# Reading a nanobody's interface with YjcQ

The target is the YjcQ protein from Veillonellaceae.

Target sequence: MAKDDYHVIVYYLLSYLYYCLKHGIRPESKYLSLAEYPVKINEEYLAFIYTELLRKGFIAGVICGTVSVLGKGAVPVIKSYENTQITADGIEYLEHNGTMAKVWKAIQESGGLMLQLINAFQ

Starting nanobody binder, numbered sequentially along its chain: EVQLVESGGGVVQPGGSLRLSCAASGFTISSYGMYWYRQAAGIERELIATIYGSGSTDYVDSVKGRFTISRDNSENTMYLQMNSLRAEDTGLYYCARPGTYDPADNYWGQGTLVTVSS

Structure prediction before any mutation:
Amino acid sequence: MAKDDYHVIVYYLLSYLYYCLKHGIRPESKYLSLAEYPVKINEEYLAFIYTELLRKGFIAGVICGTVSVLGKGAVPVIKSYENTQITADGIEYLEHNGTMAKVWKAIQESGGLMLQLINAFQ
Amino acid sequence: EVQLVESGGGVVQPGGSLRLSCAASGFTISSYGMYWYRQAAGIERELIATIYGSGSTDYVDSVKGRFTISRDNSENTMYLQMNSLRAEDTGLYYCARPGTYDPADNYWGQGTLVTVSS
Repeated sequence: MAKDDYHVIVYYLLSYLYYCLKHGIRPESKYLSLAEYPVKINEEYLAFIYTELLRKGFIAGVICGTVSVLGKGAVPVIKSYENTQITADGIEYLEHNGTMAKVWKAIQESGGLMLQLINAFQ
Repeated sequence: EVQLVESGGGVVQPGGSLRLSCAASGFTISSYGMYWYRQAAGIERELIATIYGSGSTDYVDSVKGRFTISRDNSENTMYLQMNSLRAEDTGLYYCARPGTYDPADNYWGQGTLVTVSS
């Protein structure tokens, strides 16, 4: 699976947030914004992903919205990462969803920086 | 409480440079998308530059290549480096942070005036 695959990014975010929850750590914006991610992720795509996770009830606290850009219209953005956390439904999805299991298996098989990153959240 | 204080505005000749600062307090700047807006007389404020939580940046076409938004997370301060200034860049420059409950209700600084005049 590509590192910019929707399900791979979801797995990364939920794994990080669950790790933070289990260890009483406040999630850091450098990880939530994917600033430390192995490849650069388009900002509108990341905003879409966060919006979907909010809509599905897998995370809470992050603020998504739009800004008006002259000549482009409303552009989706992530406004605030403050207070982002995983929900119980997000934990259930991470731990028991078949797609998340496939993503984890694919990360283990490919190894490299992605595996190192995910292992840091275990 | 959330506070934004702009500084660095002034009078400059066309082709000149200025560096604006936005000192933030009451929140962690890297946890938010941060914006620069400008307002010319008789015109609505326009978004000109964005710095995302990731550190990625975006610009409107009229300033792209001439302006650079940046931040220093350890000083909780955002900057706008303005090069190759033109008369049409004259205006009041605001830094902004999104509102918590209504994203259209930004927190604003007081503004800093930039005048580009020969």

Every structure and binding effect described here is computed, and none is measured.

## CDR1, CDR2 and the target residues they face

If we swap in Tyr52→Arg, does the binder hold onto the target any differently? Yes, it is predicted to lose much of its hold. In the starting design, Tyr52 of CDR2 rests against the target's Glu43 and Val77, but the mutant cannot be placed reliably on the target. Although arginine could in principle pair with glutamate, a flexible, charged chain is probably a poor substitute for the flat ring.

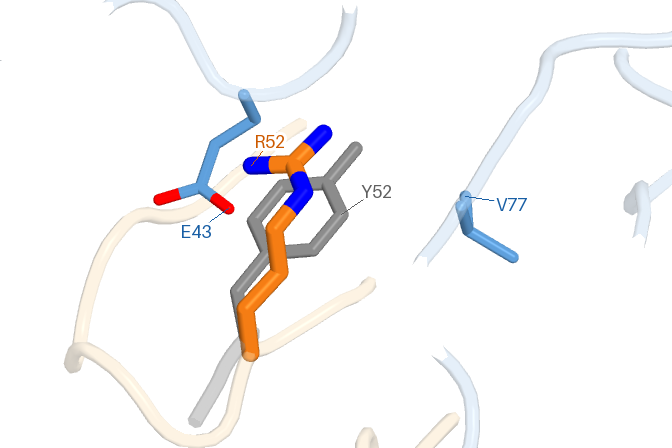
Tyr52→Arg laid onto the earlier pose, with the old side chain gray, the new one orange, and target residues Glu43 and Val77 blue. The close-ups each come from a single predicted structure, whose polar contacts are dashed; only those that persist from model to model count as bonds in the text.

After Ser30→Leu/Tyr52→Arg, does the binder bind more or less avidly? Far less avidly than the starting design, the prediction says. Ser30 of CDR1 hydrogen-bonds to the target's Ser29, which a leucine side chain cannot do, and no dependable complex emerges. Since Tyr52→Arg is already damaging alone, the leucine's own effect is unknown.

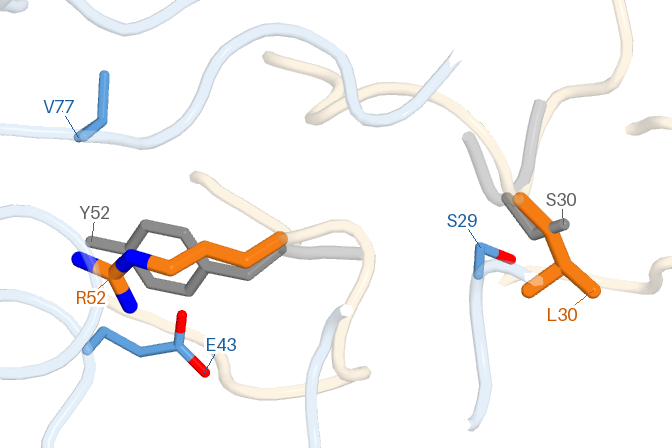
Ser30→Leu/Tyr52→Arg overlaid on the earlier pose, with target residues Ser29, Glu43 and Val77.

Is the Gly33→Pro/Ser56→Arg mutant worse at binding than the best design so far? Yes, it is predicted to be much worse. The backbone of Gly33 in CDR1 hydrogen-bonds to that of the target's Lys79, while Ser56 in CDR2 bonds to the target's Glu43. Proline lacks a backbone NH and arginine is far longer than serine, so either could explain why the mutant finds no settled position.

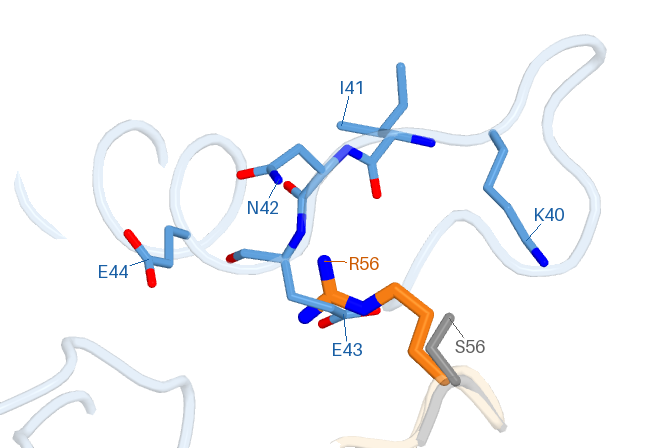
Ser56→Arg on the earlier pose, beside the target stretch from Lys40 to Glu44.

Does Gly33→Asp alter the binder's hold? Yes, the computed hold weakens sharply. Glycine lets the binder's backbone meet the target's Lys79 with no side chain to accommodate, whereas the aspartate mutant's placement is uncertain. Burying a carboxylate here may cost more than the nearby lysine can repay.

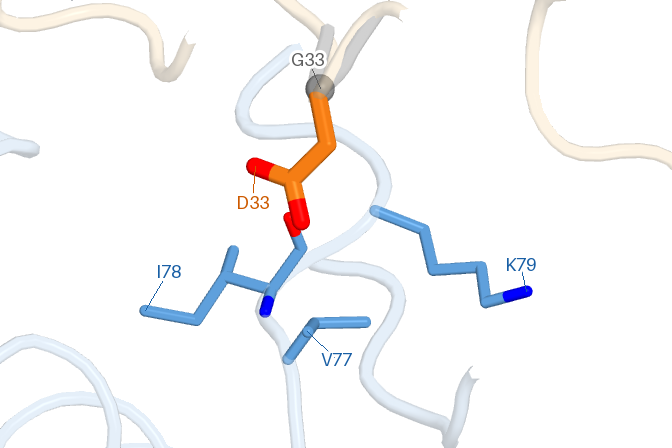
Gly33→Asp superimposed on the earlier pose, with target residues Val77, Ile78 and Lys79.

With Ser31→Val, is binding more or less avid? Much less avid, according to the model. Ser31 of CDR1 makes a backbone-to-backbone hydrogen bond with the target's Tyr81, and with valine no trustworthy arrangement appears. Valine branches right beside the backbone and might disturb that geometry, though the contacts do not establish this.

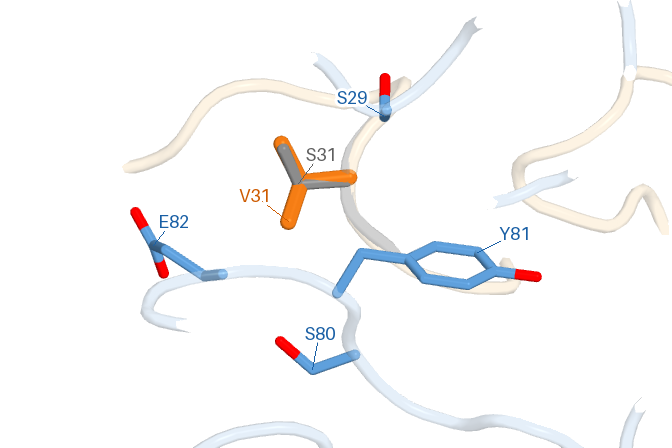
Ser31→Val on the earlier pose, near target residues Ser29, Ser80, Tyr81 and Glu82.

Does Tyr35→Ile bind worse than the best design so far? Yes, it is expected to bind far worse. Tyr35, at the end of CDR1, leans on the target's Val67, while the mutant has no clear docking position. Isoleucine is hydrophobic but shorter, which suggests that the ring's reach or shape matters.

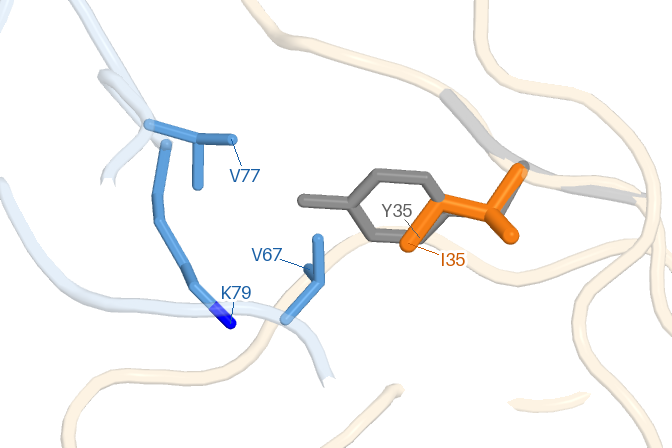
Tyr35→Ile laid onto the earlier pose, with target residues Val67, Val77 and Lys79.

If we swap in Tyr52→Asn, does the hold differ? Yes, the predicted hold is far weaker. A small amide offers little of the surface that tyrosine sets against the target's Glu43 and Val77, and the complex becomes uncertain. With arginine also faring badly, this site appears to prefer the ring.

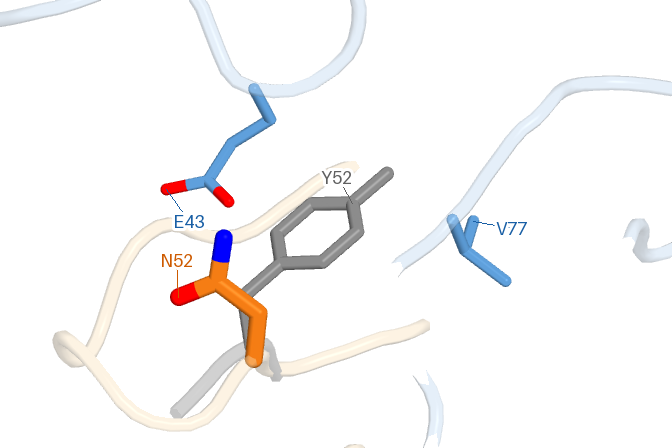
Tyr52→Asn overlaid on the earlier pose, with target residues Glu43 and Val77.

After Tyr32→Phe/Gly53→Ala, does the binder bind more or less avidly? Far less avidly, by computation. Tyr32 of CDR1 lies against the target's Ser80 and Glu82 and hydrogen-bonds to the latter, while Gly53 of CDR2 only grazes the target's Ser33 and Tyr81. The mutant's contacts cannot be trusted, so the missing hydroxyl, the added methyl or both could be responsible.

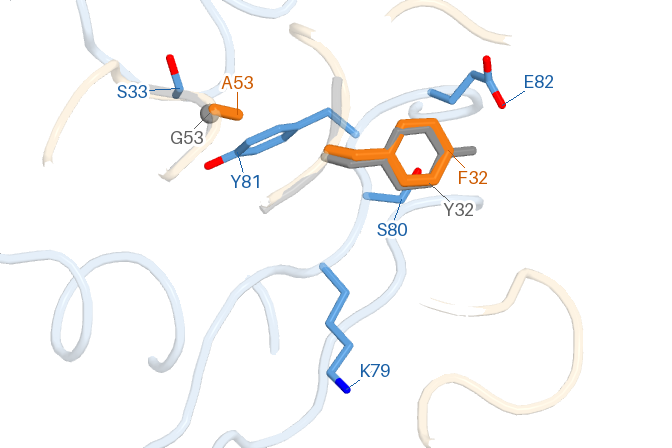
Tyr32→Phe/Gly53→Ala, with the target's Ser33 and its stretch from Lys79 to Glu82.

Is Ser31→Gln/Ser54→Tyr worse at binding than the best design so far? Yes, modelled binding is much worse. Ser54 of CDR2 sits against the target's Ser33 and hydrogen-bonds to its Glu43, a fit that tyrosine may be too bulky to keep. However, the glutamine also alters the residue bonded to the target's Tyr81, and no reliable structure separates the effects.

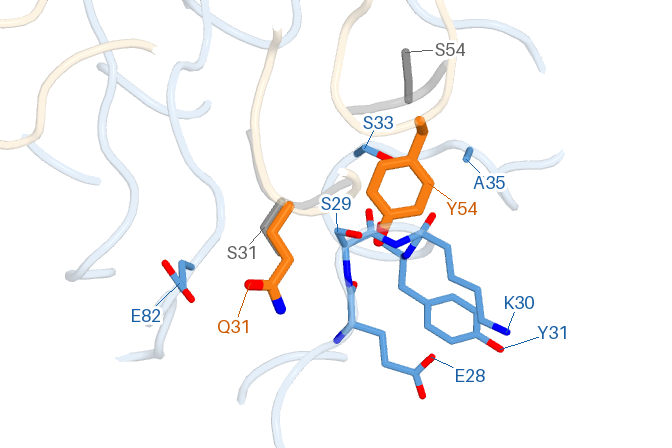
Ser31→Gln/Ser54→Tyr on the earlier pose, with target residues including Ser29, Ser33, Ala35 and Glu82.

Does Ser31→Gly make the binder hold on any differently? Yes, its predicted grip falls steeply. Glycine could still make serine's backbone bond to the target's Tyr81, yet the mutant has no well-defined placement. The contacts leave this unexplained, though a floppier loop is one possibility.

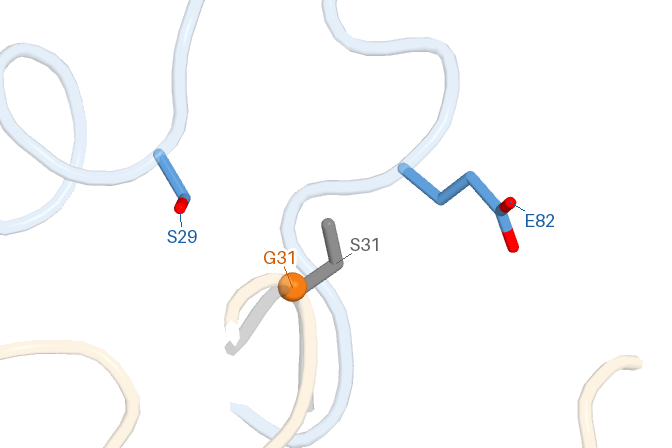
Ser31→Gly superimposed on the earlier pose, with target residues Ser29 and Glu82.

With Ser31→Arg/Ser56→Thr, is binding more or less avid? Much less avid, the calculation suggests. The original serines bond to the target's Tyr81 and Glu43 respectively, and the mutant yields no convincing complex. Threonine keeps a hydroxyl but adds a methyl, arginine adds length and charge, and neither can be singled out.

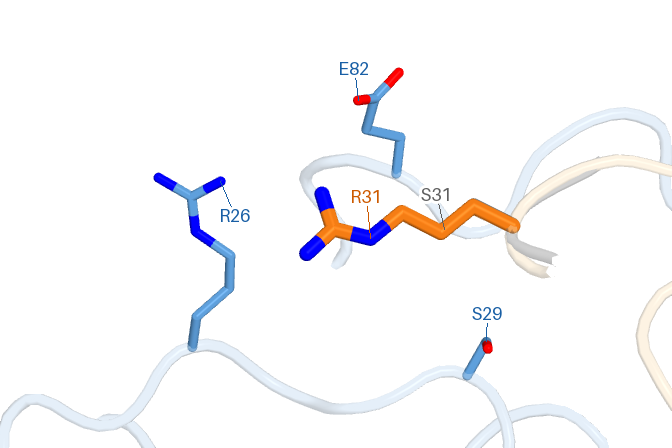
Ser31→Arg on the earlier pose, near target residues Arg26, Ser29 and Glu82.

## Around the target's Lys79 to Glu82

Is Ser31→Ile/Pro103→Ser worse at binding than the best design so far, still the starting sequence? Yes, it is predicted to be far worse. Binder Ser31 and Pro103, the latter in CDR3, use their backbones to bond to the target's Tyr81 and Lys79 respectively. Isoleucine branches as valine does, and serine lacks proline's rigidity, so a disturbance in either loop could underlie the mutant's uncertain placement.

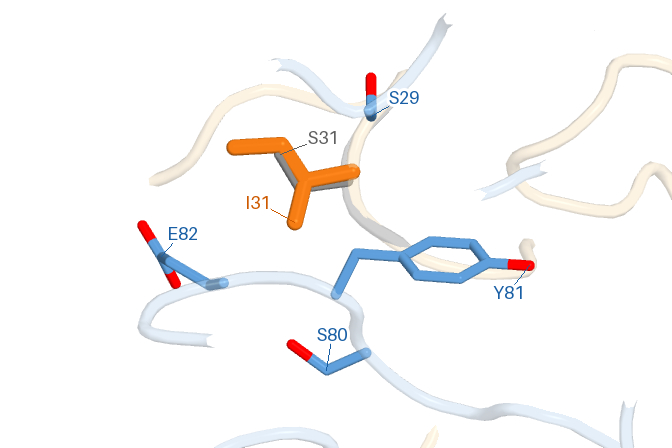
Ser31→Ile laid onto the earlier pose, with target residues Ser29, Ser80, Tyr81 and Glu82.

If we swap in Gly33→Ile, does the binder hold on any differently? Yes, it is predicted to hold on far better. Ile33 keeps the backbone bond to the target's Lys79 and now nestles against both Val77 and Lys79. It probably fills space that glycine leaves empty, matching the hydrocarbon of valine and of lysine's stem. Elsewhere, binder Ser31 gains contact with the target's Glu82, and framework Leu47 loses contact with the target's Val67. This change is carried forward.

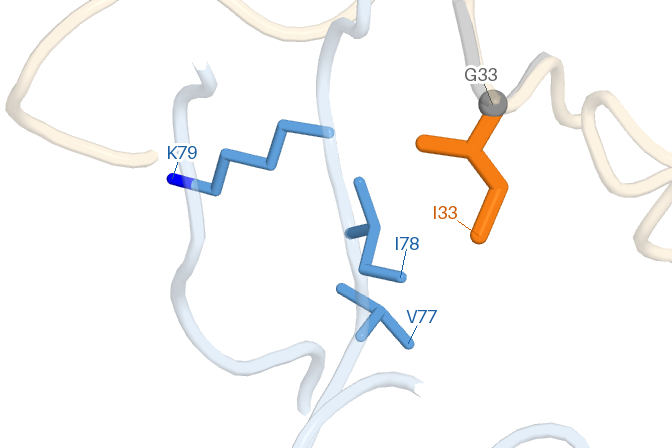
Gly33→Ile, with target residues Val77, Ile78 and Lys79.

After Ile33→Gln, does the binder bind more or less avidly? Far less avidly, in the prediction. Isoleucine's fit against the target's Val77 and Lys79 gives way to an ill-defined complex. Glutamine is similar in size but polar, so, taken with the aspartate result, it points to a need for nonpolar bulk. Ile33 stays.

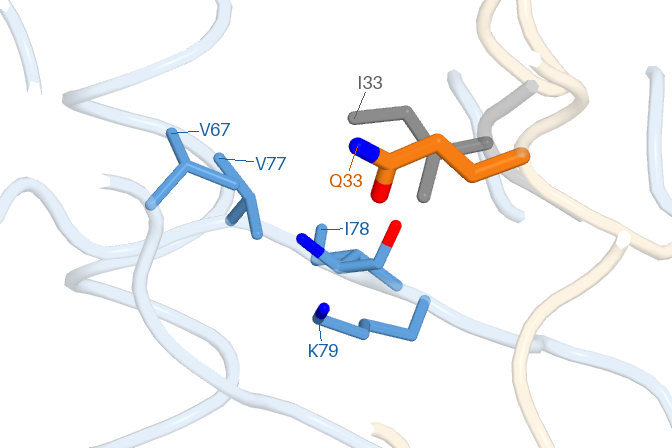
Ile33→Gln, with target residues Val67, Val77, Ile78 and Lys79.

Is the Ser31→Phe mutant worse at binding than the best design so far? No, its computed binding is better. Phe31 retains serine's backbone bond to the target's Tyr81 and its contact with Glu82, and adds packing against the target's Ser29 and Tyr81. A flat ring may cover this surface without the branching near the backbone of valine or isoleucine. The earlier substitutions here lacked Ile33, however, so the comparison is imperfect. Phe31 is kept.

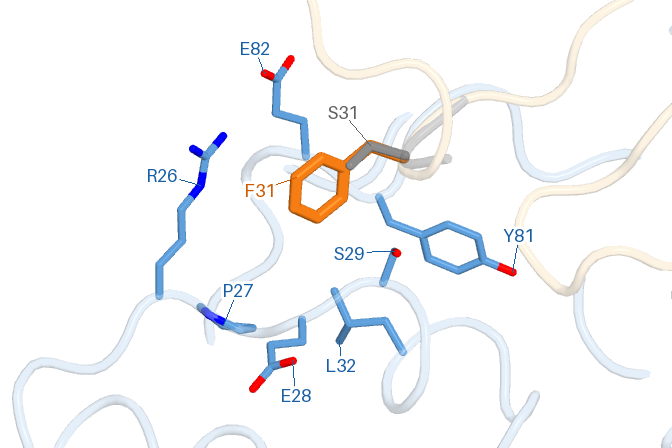
Ser31→Phe, with target residues including Arg26, Ser29, Tyr81 and Glu82.

Does Tyr32→Asn alter the binder's hold? Yes, the modelled hold is much weaker. Asn32 still touches the target's Ser80 and even hydrogen-bonds to it, but loses tyrosine's packing and hydrogen bond with Glu82. The shorter side chain apparently cannot reach that glutamate, and its new bond does not seem to compensate. Tyr32 stays.

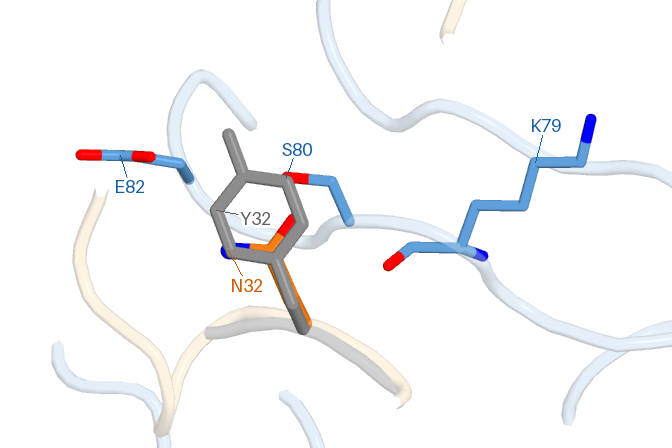
Tyr32→Asn, with target residues Lys79, Ser80 and Glu82.

With Phe31→Arg/Tyr32→Lys, is binding more or less avid? It is expected to be far less avid. The rings that cover the target's Ser29, Ser80, Tyr81 and Glu82 are gone, and no credible binding position remains. Positive charge near Glu82 seems a poor trade for aromatic packing, although each change's share is unknown. Neither is kept.

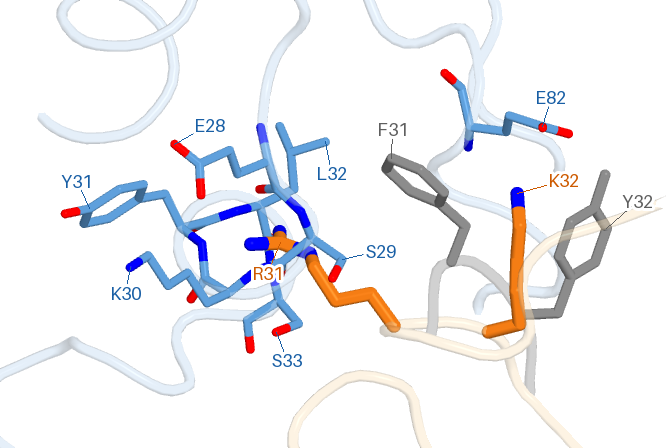
Phe31→Arg/Tyr32→Lys on the earlier pose, with the target's Glu28 to Ser33 and Glu82.

## CDR3 and the edge of the interface

Is Gly99→Asp/Tyr101→His worse at binding than the best design so far? No, it is predicted to be better. Gly99 and Tyr101 of CDR3 only brush the target's Lys79, and neither replacement makes a lasting target contact. Binder Pro103, however, gains a backbone hydrogen bond to Lys79, one also seen in the starting design. The benefit may be indirect, through loop shape or negative charge near the lysine, and cannot be assigned to either change alone. Both are kept.

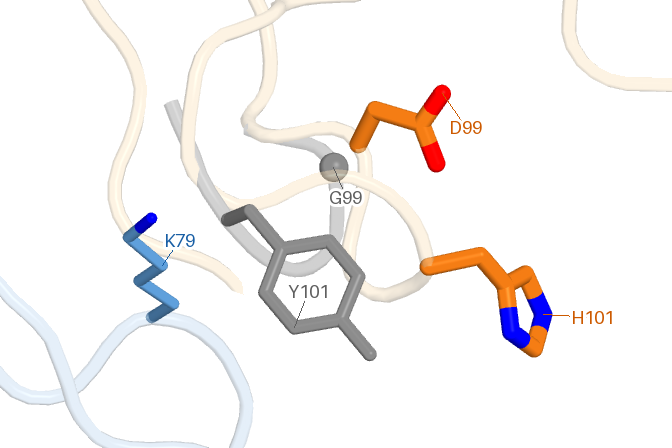
Gly99→Asp/Tyr101→His, with the target's Lys79.

## The whole interface

The best design overall carries Ser31→Phe/Gly33→Ile/Gly99→Asp/Tyr101→His. It is predicted to bind far better than the starting nanobody, and its interface is modelled with confidence.

Final sequence: EVQLVESGGGVVQPGGSLRLSCAASGFTISFYIMYWYRQAAGIERELIATIYGSGSTDYVDSVKGRFTISRDNSENTMYLQMNSLRAEDTGLYYCARPDTHDPADNYWGQGTLVTVSS

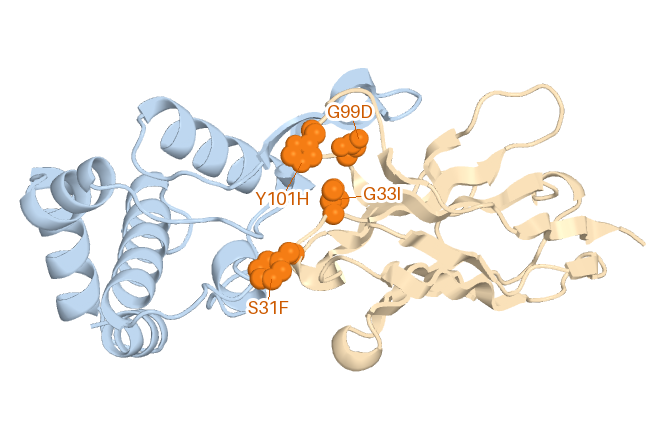
The final complex, with the target pale blue, the binder pale orange, and side chains that differ from the start as orange spheres.

The predictions favor a binder whose CDR1 pairs its backbone with the target's Lys79 and Tyr81 and surrounds those bonds with close-fitting side chains. Binder position 33 does best with nonpolar isoleucine against the target's Val77 and Lys79. Position 31 does best with phenylalanine, which in the final complex meets the target's Arg26, Ser29, Tyr81 and Glu82. Tyrosine is favored at binder position 32, where it reaches the target's Glu82, and at 35, where it covers the target's Val67.

In CDR2, the predictions favor keeping the Tyr52 ring and the small hydroxyl side chains of Ser54 and Ser56 around the target's Glu43, though those serines are only tested alongside other changes. In CDR3, Pro98 and Pro103 meet the target's Lys79, Thr100 touches its Ile63, and Asp99 with His101 is favored as a pair despite making no steady contact.

The predictions argue against polar or charged side chains at binder position 33, valine or glycine at 31, and shorter replacements for the tyrosines at 32, 35 and 52. No mutant that adds arginine or lysine improves predicted binding, despite the target's glutamates. What this surface appears to reward most is snug nonpolar and aromatic packing that leaves the backbone hydrogen bonds intact.